# A Helical Minibinder Against a Nucleoside Deaminase

A tyrosine, with its broad ring and polar tip, sat on a helix of our target, a nucleoside deaminase from Chloroflexota. Facing it was a three-helix minibinder of 64 residues.

The target: MPQTKQSKHEHYMQRCLEVARSAVKAGNLGVGSVIVKDETIVAEAGETLPAQPDPAGHAELIAIRRACQILNTLDLSDCILYTTAEPCWMCSYAIRATGIQQVVCGAATPDVGGISTAYPLLTDATISGWGPPPHVTTGVLAAECAAVRQLPPKQ

The starting binder: QDPRRLRRRMRSLLEWFRVENGLSDEEYEAIRRRYEDAGDKEGFRAFIAELHRVRKAKRRAAAQ

Predicted starting complex, target first:
Amino acid sequence: MPQTKQSKHEHYMQRCLEVARSAVKAGNLGVGSVIVKDETIVAEAGETLPAQPDPAGHAELIAIRRACQILNTLDLSDCILYTTAEPCWMCSYAIRATGIQQVVCGAATPDVGGISTAYPLLTDATISGWGPPPHVTTGVLAAECAAVRQLPPKQ
Amino acid sequence: QDPRRLRRRMRSLLEWFRVENGLSDEEYEAIRRRYEDAGDKEGFRAFIAELHRVRKAKRRAAAQ
């Protein structure tokens, strides 16, 4: 395993990029996510849109659901989410609802992102009844993450 | 931010939330109607706070 925090983040982001590339080959947008617990990937997923008619087919949300199923819990507070794209508001809600303590992402998501936009749901400490927001690291392999997102889905 | 894009994403979130938490058609429509015109940060936060309150209520009911 990499010895520094940054090299550990890049290690897992490289896996997200592999997952994102597989999503493109399957006819989907190039977004990939992994859930890590105790330095082990417990779940991973690529975007399933537009190939599947599922409005919740975002890589982050699918990975979260899989992690909950594999770990048999709704509590992911000991997990780190890695994803190639800044989580949108839907995925940000799911991250907050499961208590994920750390999010590491690559490329920004304009307009609807939960970190970099006017509505930073992922980092908002003011919403009643939620626990503290996760720690967020952005920009990890950002150029590679942006590039894979721009690939046209395979036809 | 573009209010139409915000409303579209709020609708997508509500649809996912409906399935995850087993909202009835009546519950879904009540939330949708109350927040369908939210186009600003205050409205978005109120919408999110309401979803969280509903989720907590559903979890308590399921635990009993």

Every structure and every effect on binding here was computed, and none was measured. Each variant edited the baseline, the best binder up to that point. At the outset, the model could not place the binder with confidence.

## The helical face and its rim

We began with Ile31 to Val in helix 2 and Arg59 to Leu in helix 3: probably tighter than the start, and our new baseline. A defined complex emerged, though Val31 made no lasting contact and Leu59 only grazed the target's Leu74. Those contacts hardly explained the gain.

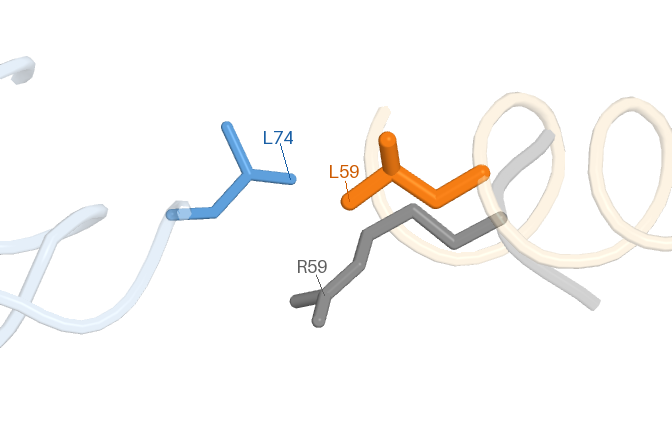
Arg59 to Leu beside the target's Leu74, with old side chains gray, new ones orange and target residues blue. The close-ups each come from a single predicted structure, whose polar contacts are dashed; the text follows the consensus of the predictions, so the two can differ.

The predicted affinity of a variant with Arg5 to Lys, Trp16 to Phe, Arg55 to Phe and Leu59 to Met came out behind. No reliable placement remained. In helix 1, Arg5 had paired with the target's Asp111, and Trp16 had covered its Leu61, Met90 and Tyr93; in helix 3, Arg55 had rested on its Tyr93 and Ala97. A smaller ring at 16 may have left that greasy patch underfilled.

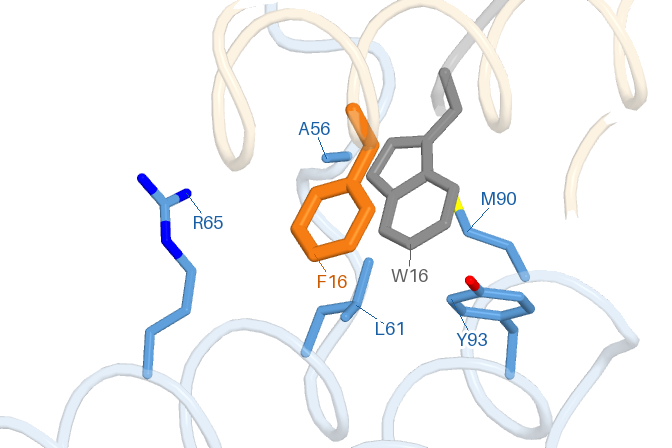
Trp16 to Phe near the target's Leu61, Met90 and Tyr93.

Ala49 to Trp and Leu59 to Ile, both in helix 3, weakened predicted affinity, and the docking became uncertain. Ala49 had brushed the target's Ile127 and Ser128, so perhaps an indole was too bulky there.

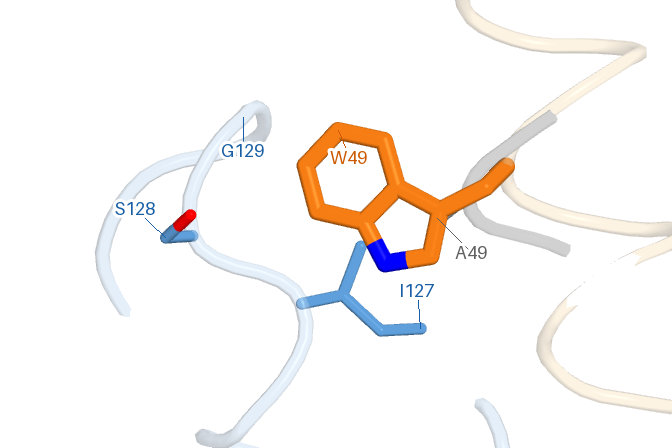
Ala49 to Trp beside the target's Ile127, Ser128 and Gly129.

Following Arg9 to Met, Val31 to Leu and Ile48 to Leu, one in each helix, the modelled complex was less stable and poorly defined. Arg9 had lain along the target's Trp89 and Val112 and formed a salt bridge with its Asp111, which methionine could not do. Ile48 had fitted against the target's Leu121, Ile127 and Trp130, where branching may have mattered.

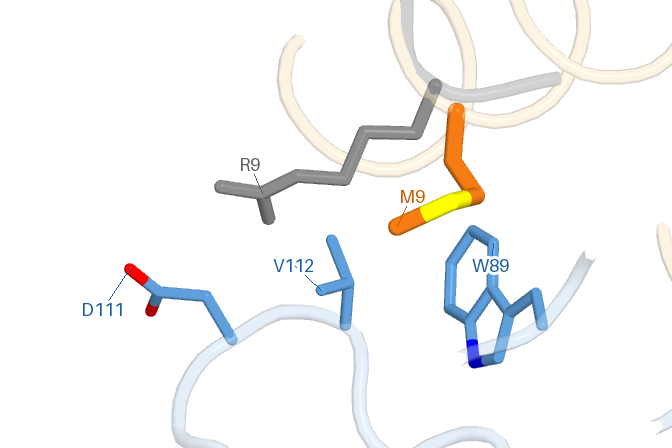
Arg9 to Met, overlaid on the earlier pose, with the target's Trp89, Asp111 and Val112.

Predicted binding with Met10 to Gln, Glu20 to Ala and Lys41 to Ser worsened sharply, leaving no dependable arrangement. In helix 1, Met10 had skimmed the target's Trp89 and Glu20 had paired with its Arg65; in helix 3, Lys41 had leaned on its Ala118 and Tyr119. Lost charge pairing and lost nonpolar surface were both plausible causes.

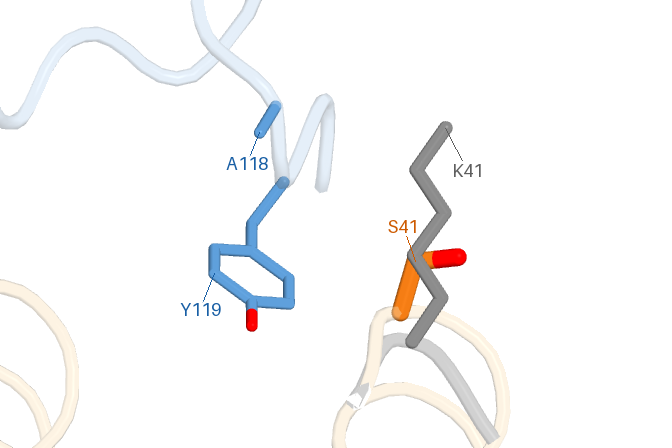
Lys41 to Ser near the target's Ala118 and Tyr119.

Once Arg9 to Lys, Met10 to Phe and Ser12 to Pro entered helix 1, the binder was expected to bind more tightly, and we kept all three. Lys9 preserved the bridge to the target's Asp111. Phe10 reached both its Trp89 and Tyr119, suggesting that a ring suited this aromatic corner, while Pro12 just touched its Met90. The binder's Leu13 and Ile48 gained contact with the target's Tyr93, although its Phe44 and Arg55 gave up some packing.

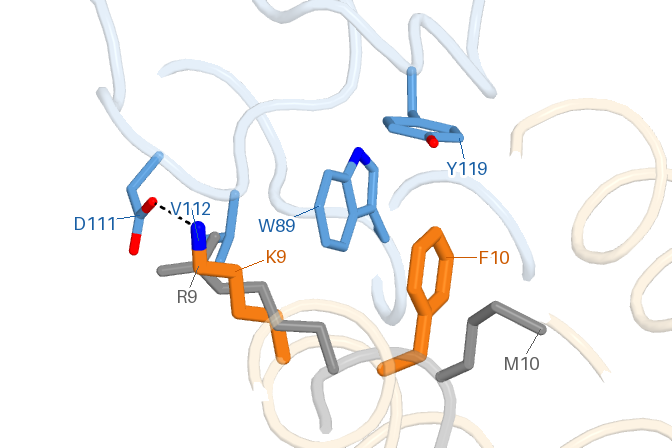
Arg9 to Lys and Met10 to Phe with the target's Trp89, Asp111, Val112 and Tyr119.

Next came Leu6 to Phe in helix 1, with Leu51 to Arg and Arg55 to Lys in helix 3: probably far looser than the baseline. The model lost the docking. The old side chains had met the target's Tyr119, Tyr93 and Ala97, respectively, and a charge replacing Leu51 may have spoiled a nonpolar contact.

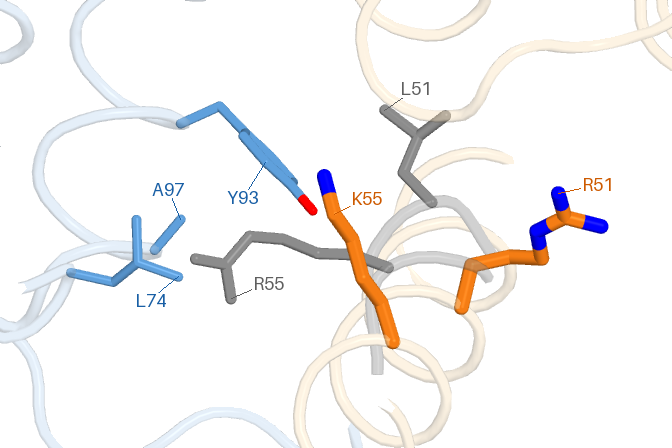
Leu51 to Arg and Arg55 to Lys, overlaid on the earlier pose, near the target's Tyr93 and Ala97.

## The target's loops

The computed affinity of the Glu36 to Arg, His52 to Asp variant came out ahead, making it the baseline. Position 36, in helix 2, stayed off the interface. In helix 3, Asp52 retained histidine's hydrogen bond and packing with the target's Trp130, a natural donor for a carboxylate. The bond to the target's Gly129 backbone passed from position 52 to the binder's Lys56, and its Arg45 settled against the target's Ile127.

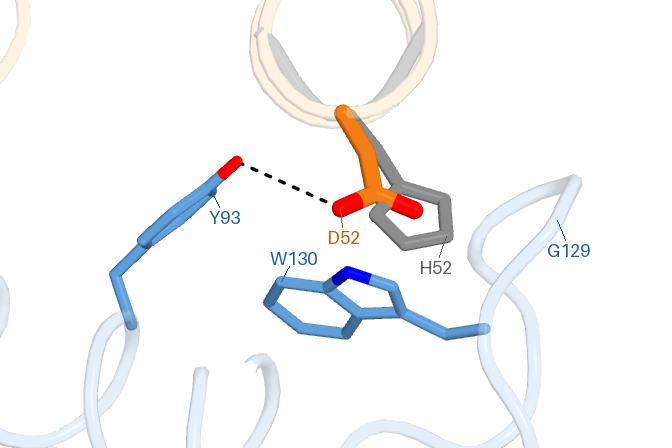
His52 to Asp with the target's Tyr93, Gly129 and Trp130.

Gly39 to Arg, in a loop, and Lys41 to Leu left predicted affinity about as it was, and the baseline stood. Neither residue at 39 engaged the target. Leu41 still lay against the target's Tyr119 but lacked lysine's hydrogen bond to its Ala118 backbone, which therefore seemed dispensable.

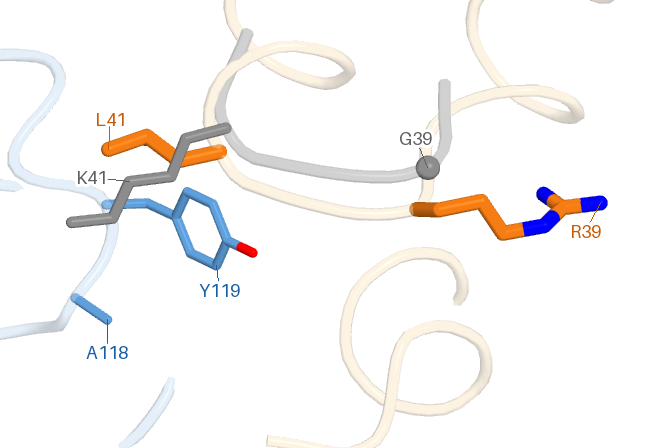
Lys41 to Leu and Gly39 to Arg near the target's Ala118 and Tyr119.

Following Val19 to Ala and Asn21 to Tyr in helix 1, again with Lys41 to Leu, the modelled complex was more stable, and all three carried forward. Leu41 behaved as before, and positions 19 and 21 had no persistent partner. The binder's Arg55 gained a hydrogen bond to the target's Tyr93, so the benefit may have been indirect.

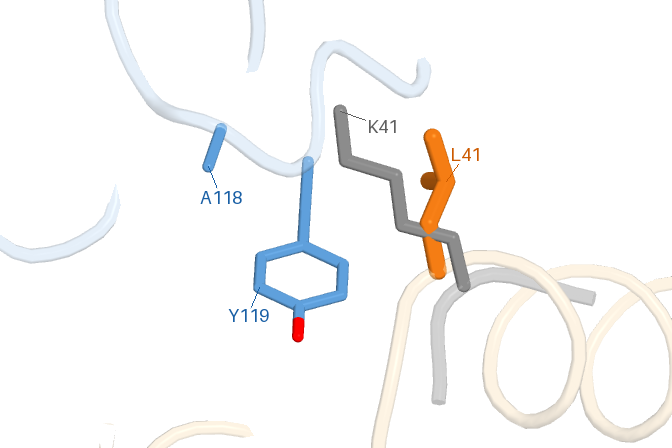
Lys41 to Leu beside the target's Ala118 and Tyr119.

## Around the target's Tyr93

Predicted binding with Phe17 to Ser in helix 1 and Leu51 to Ile worsened greatly. Ile51 still met the target's Tyr93, as leucine had, but Ser17 lost the contact that phenylalanine had made with it. That pointed toward a need for a ring at 17.

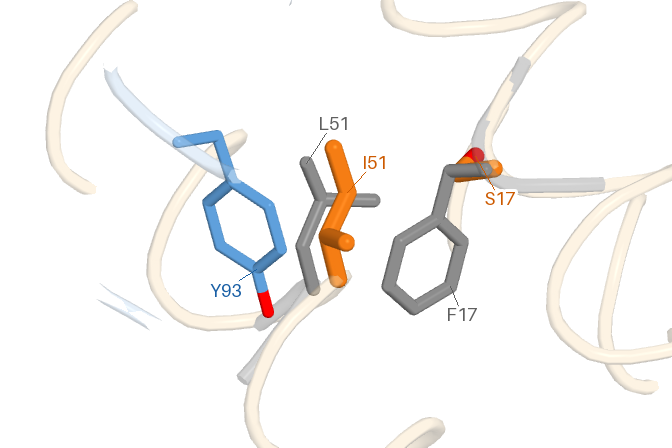
Leu51 to Ile and Phe17 to Ser around the target's Tyr93.

Once Trp16 to Glu, Gly39 to Trp and Leu51 to Glu were made, the binder was expected to bind much more loosely, and it had no settled position. Gly39 had merely grazed the target's Tyr119. Trp16, however, had spanned its Ala56, Leu61, Met90, Tyr93 and Ala94, and Leu51 had flanked its Tyr93. Burying carboxylates against such surfaces was probably costly.

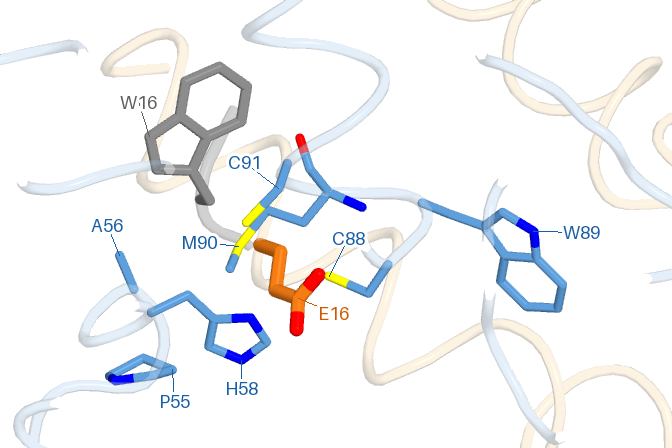
Trp16 to Glu, overlaid on the earlier pose, near the target's Ala56, Trp89 and Met90.

Then came Asp2 to Ser, Phe17 to His, Ala30 to Leu and Ala38 to Leu: probably tighter, and the new baseline. Loop positions 2 and 38, and position 30 in helix 2, held no contact. His17 kept a ring against the target's Tyr93 and added a hydrogen bond, a plausible but unisolated contribution. The binder's Leu51 backbone also bonded to that tyrosine, while its Asp52 stopped doing so and its Trp16 left the target's Ala56.

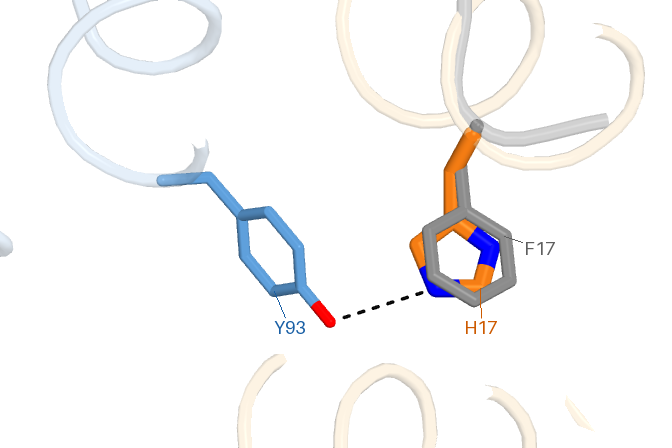
Phe17 to His beside the target's Tyr93.

## The flanks of the interface

The predicted affinity of a variant with Leu6 to Val, Phe10 to Met, Asp40 to Asn and Ile48 to Phe came out far behind. Val6 and Met10 touched the target's Trp89 but abandoned its Tyr119, which loop position 40 still only brushed. Phe48 lost the target's Ile127, and the binder's Lys9 and Leu13 shed packing too. New bonds from the binder's Gln1 and Arg5 to the target's Asp111 apparently could not compensate.

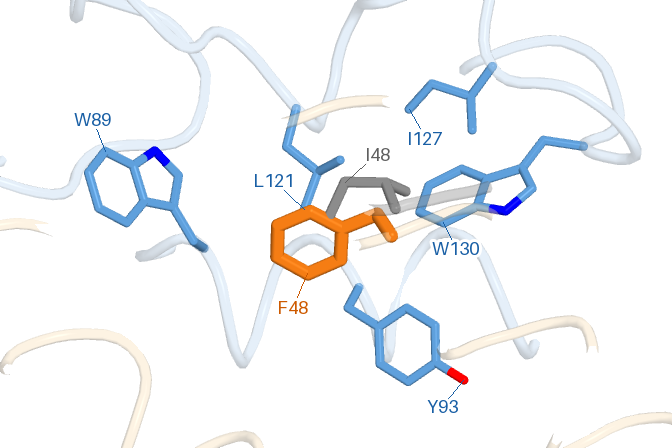
Ile48 to Phe among the target's Tyr93, Leu121, Ile127 and Trp130.

Leu13 to Ala, Arg45 to Lys and Asp52 to Trp severely weakened predicted affinity, with no trustworthy complex. In helix 1, Leu13 had covered the target's Met90 and Tyr93. In helix 3, Arg45 had bonded to its Asp124 and Thr126, and Asp52 to its Trp130. A cavity, a shorter reach or crowding could each have been responsible.

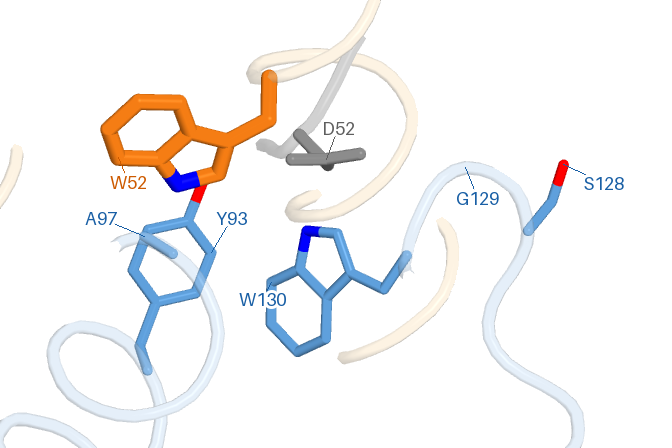
Asp52 to Trp, overlaid on the earlier pose, near the target's Tyr93, Gly129 and Trp130.

Following Leu6 to Tyr, His17 to Phe, Arg45 to His and Lys56 to Leu, the modelled complex was less stable. Tyr6 still met the target's Tyr119, but Phe17 could not hydrogen-bond to its Tyr93, and the binder's Asp52 replaced its Leu51 backbone as that tyrosine's partner. His45 kept only a hydrogen bond to the target's Asp124, and Leu56 released its Gly129. Together, these polar losses likely mattered.

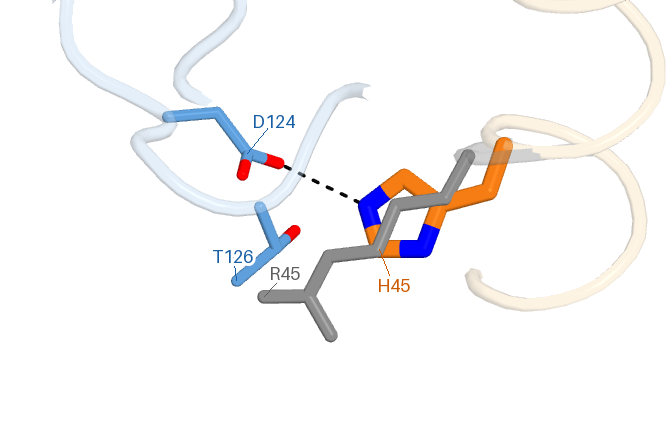
Arg45 to His with the target's Asp124 and Thr126.

Predicted binding with Gly39 to Arg and Ala46 to Glu held about level, so neither was kept. Position 39 still just skimmed the target's Tyr119, and position 46, in helix 3, had no partner. The binder's Arg45 regained the target's Ile127, to no evident benefit.

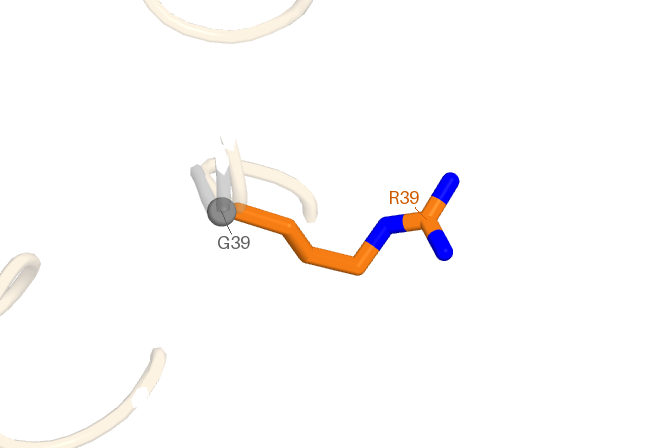
Gly39 to Arg, with no target residue close enough to be drawn.

Once Lys9 to Arg, Leu13 to Tyr and Phe44 to Leu were introduced, the binder was expected to bind far more loosely, and its placement became unreliable. Arginine at 9 had earlier made the same contacts as lysine. Suspicion therefore fell on Tyr13 crowding the target's Met90 and Tyr93, or on losing the helix 3 ring that had met its Tyr119 and Leu121.

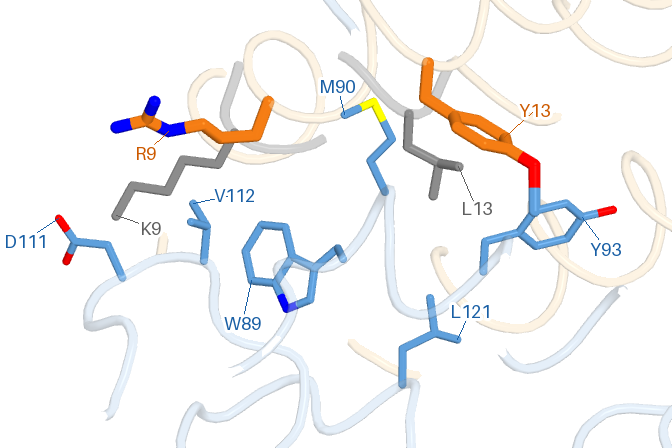
Leu13 to Tyr and Lys9 to Arg near the target's Trp89, Met90, Tyr93 and Asp111.

We also saw Arg45 to Leu with Asp52 to Asn: probably much looser than the baseline, with no convincing docking. Asparagine could in principle still accept a hydrogen bond from the target's Trp130, but leucine could not replace arginine's bonds to its Asp124 and Thr126, making that the likelier cause.

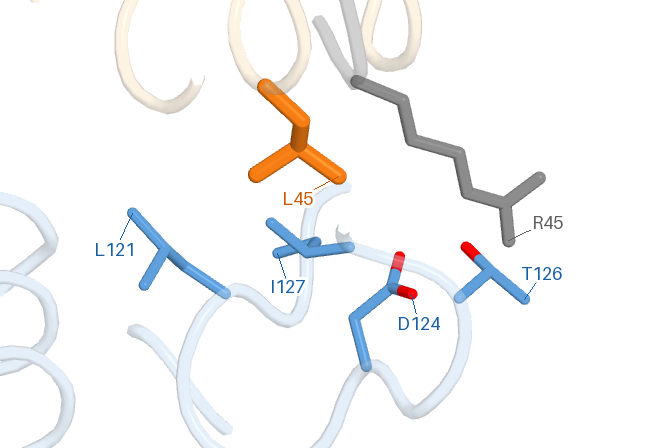
Arg45 to Leu, overlaid on the earlier pose, near the target's Asp124, Thr126 and Ile127.

## What the site asked for

The best design was the baseline formed when His17 arrived with Ser2, Leu30 and Leu38. It had a confidently modelled interface and far better predicted binding than the start.

Its sequence: QSPRRLRRKFRPLLEWHRAEYGLSDEEYELVRRRYRDLGDLEGFRAFIAELDRVRKAKLRAAAQ

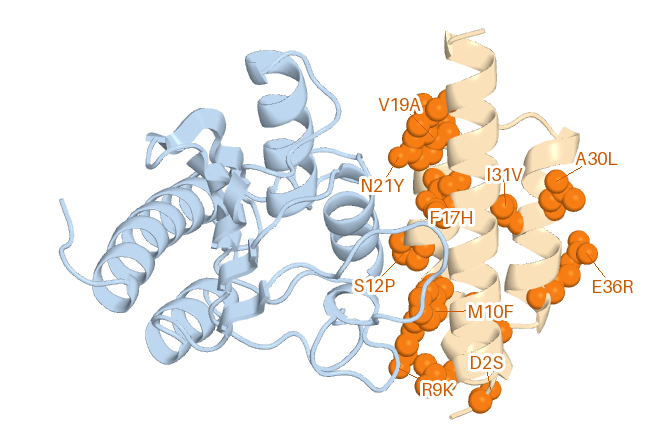
The final complex, with the target pale blue, the binder pale orange and side chains that differ from the start as orange spheres.

Edits always came in groups, so these preferences remained inferences. The predictions favored surrounding the target's Tyr93 from helices 1 and 3: midsized aliphatic side chains at binder positions 13, 48 and 51, a large indole at 16, a hydrogen-bonding ring at 17 and arginine at 55. The binder's Leu6, Phe10 and Phe44 suited the nonpolar surface formed by the target's Trp89, Tyr119 and Leu121.

Along the target's loops, they favored specific polar partners: a long cation at binder position 9 for Asp111, arginine at 45 for Asp124 and Thr126, aspartate at 52 for Trp130, and lysine at 56 for the Gly129 backbone. They disfavored variants that put charge at 16 or 51, shrank 13 or 17, added bulk at 13, 48, 49 or 52, or removed the arginine at 45.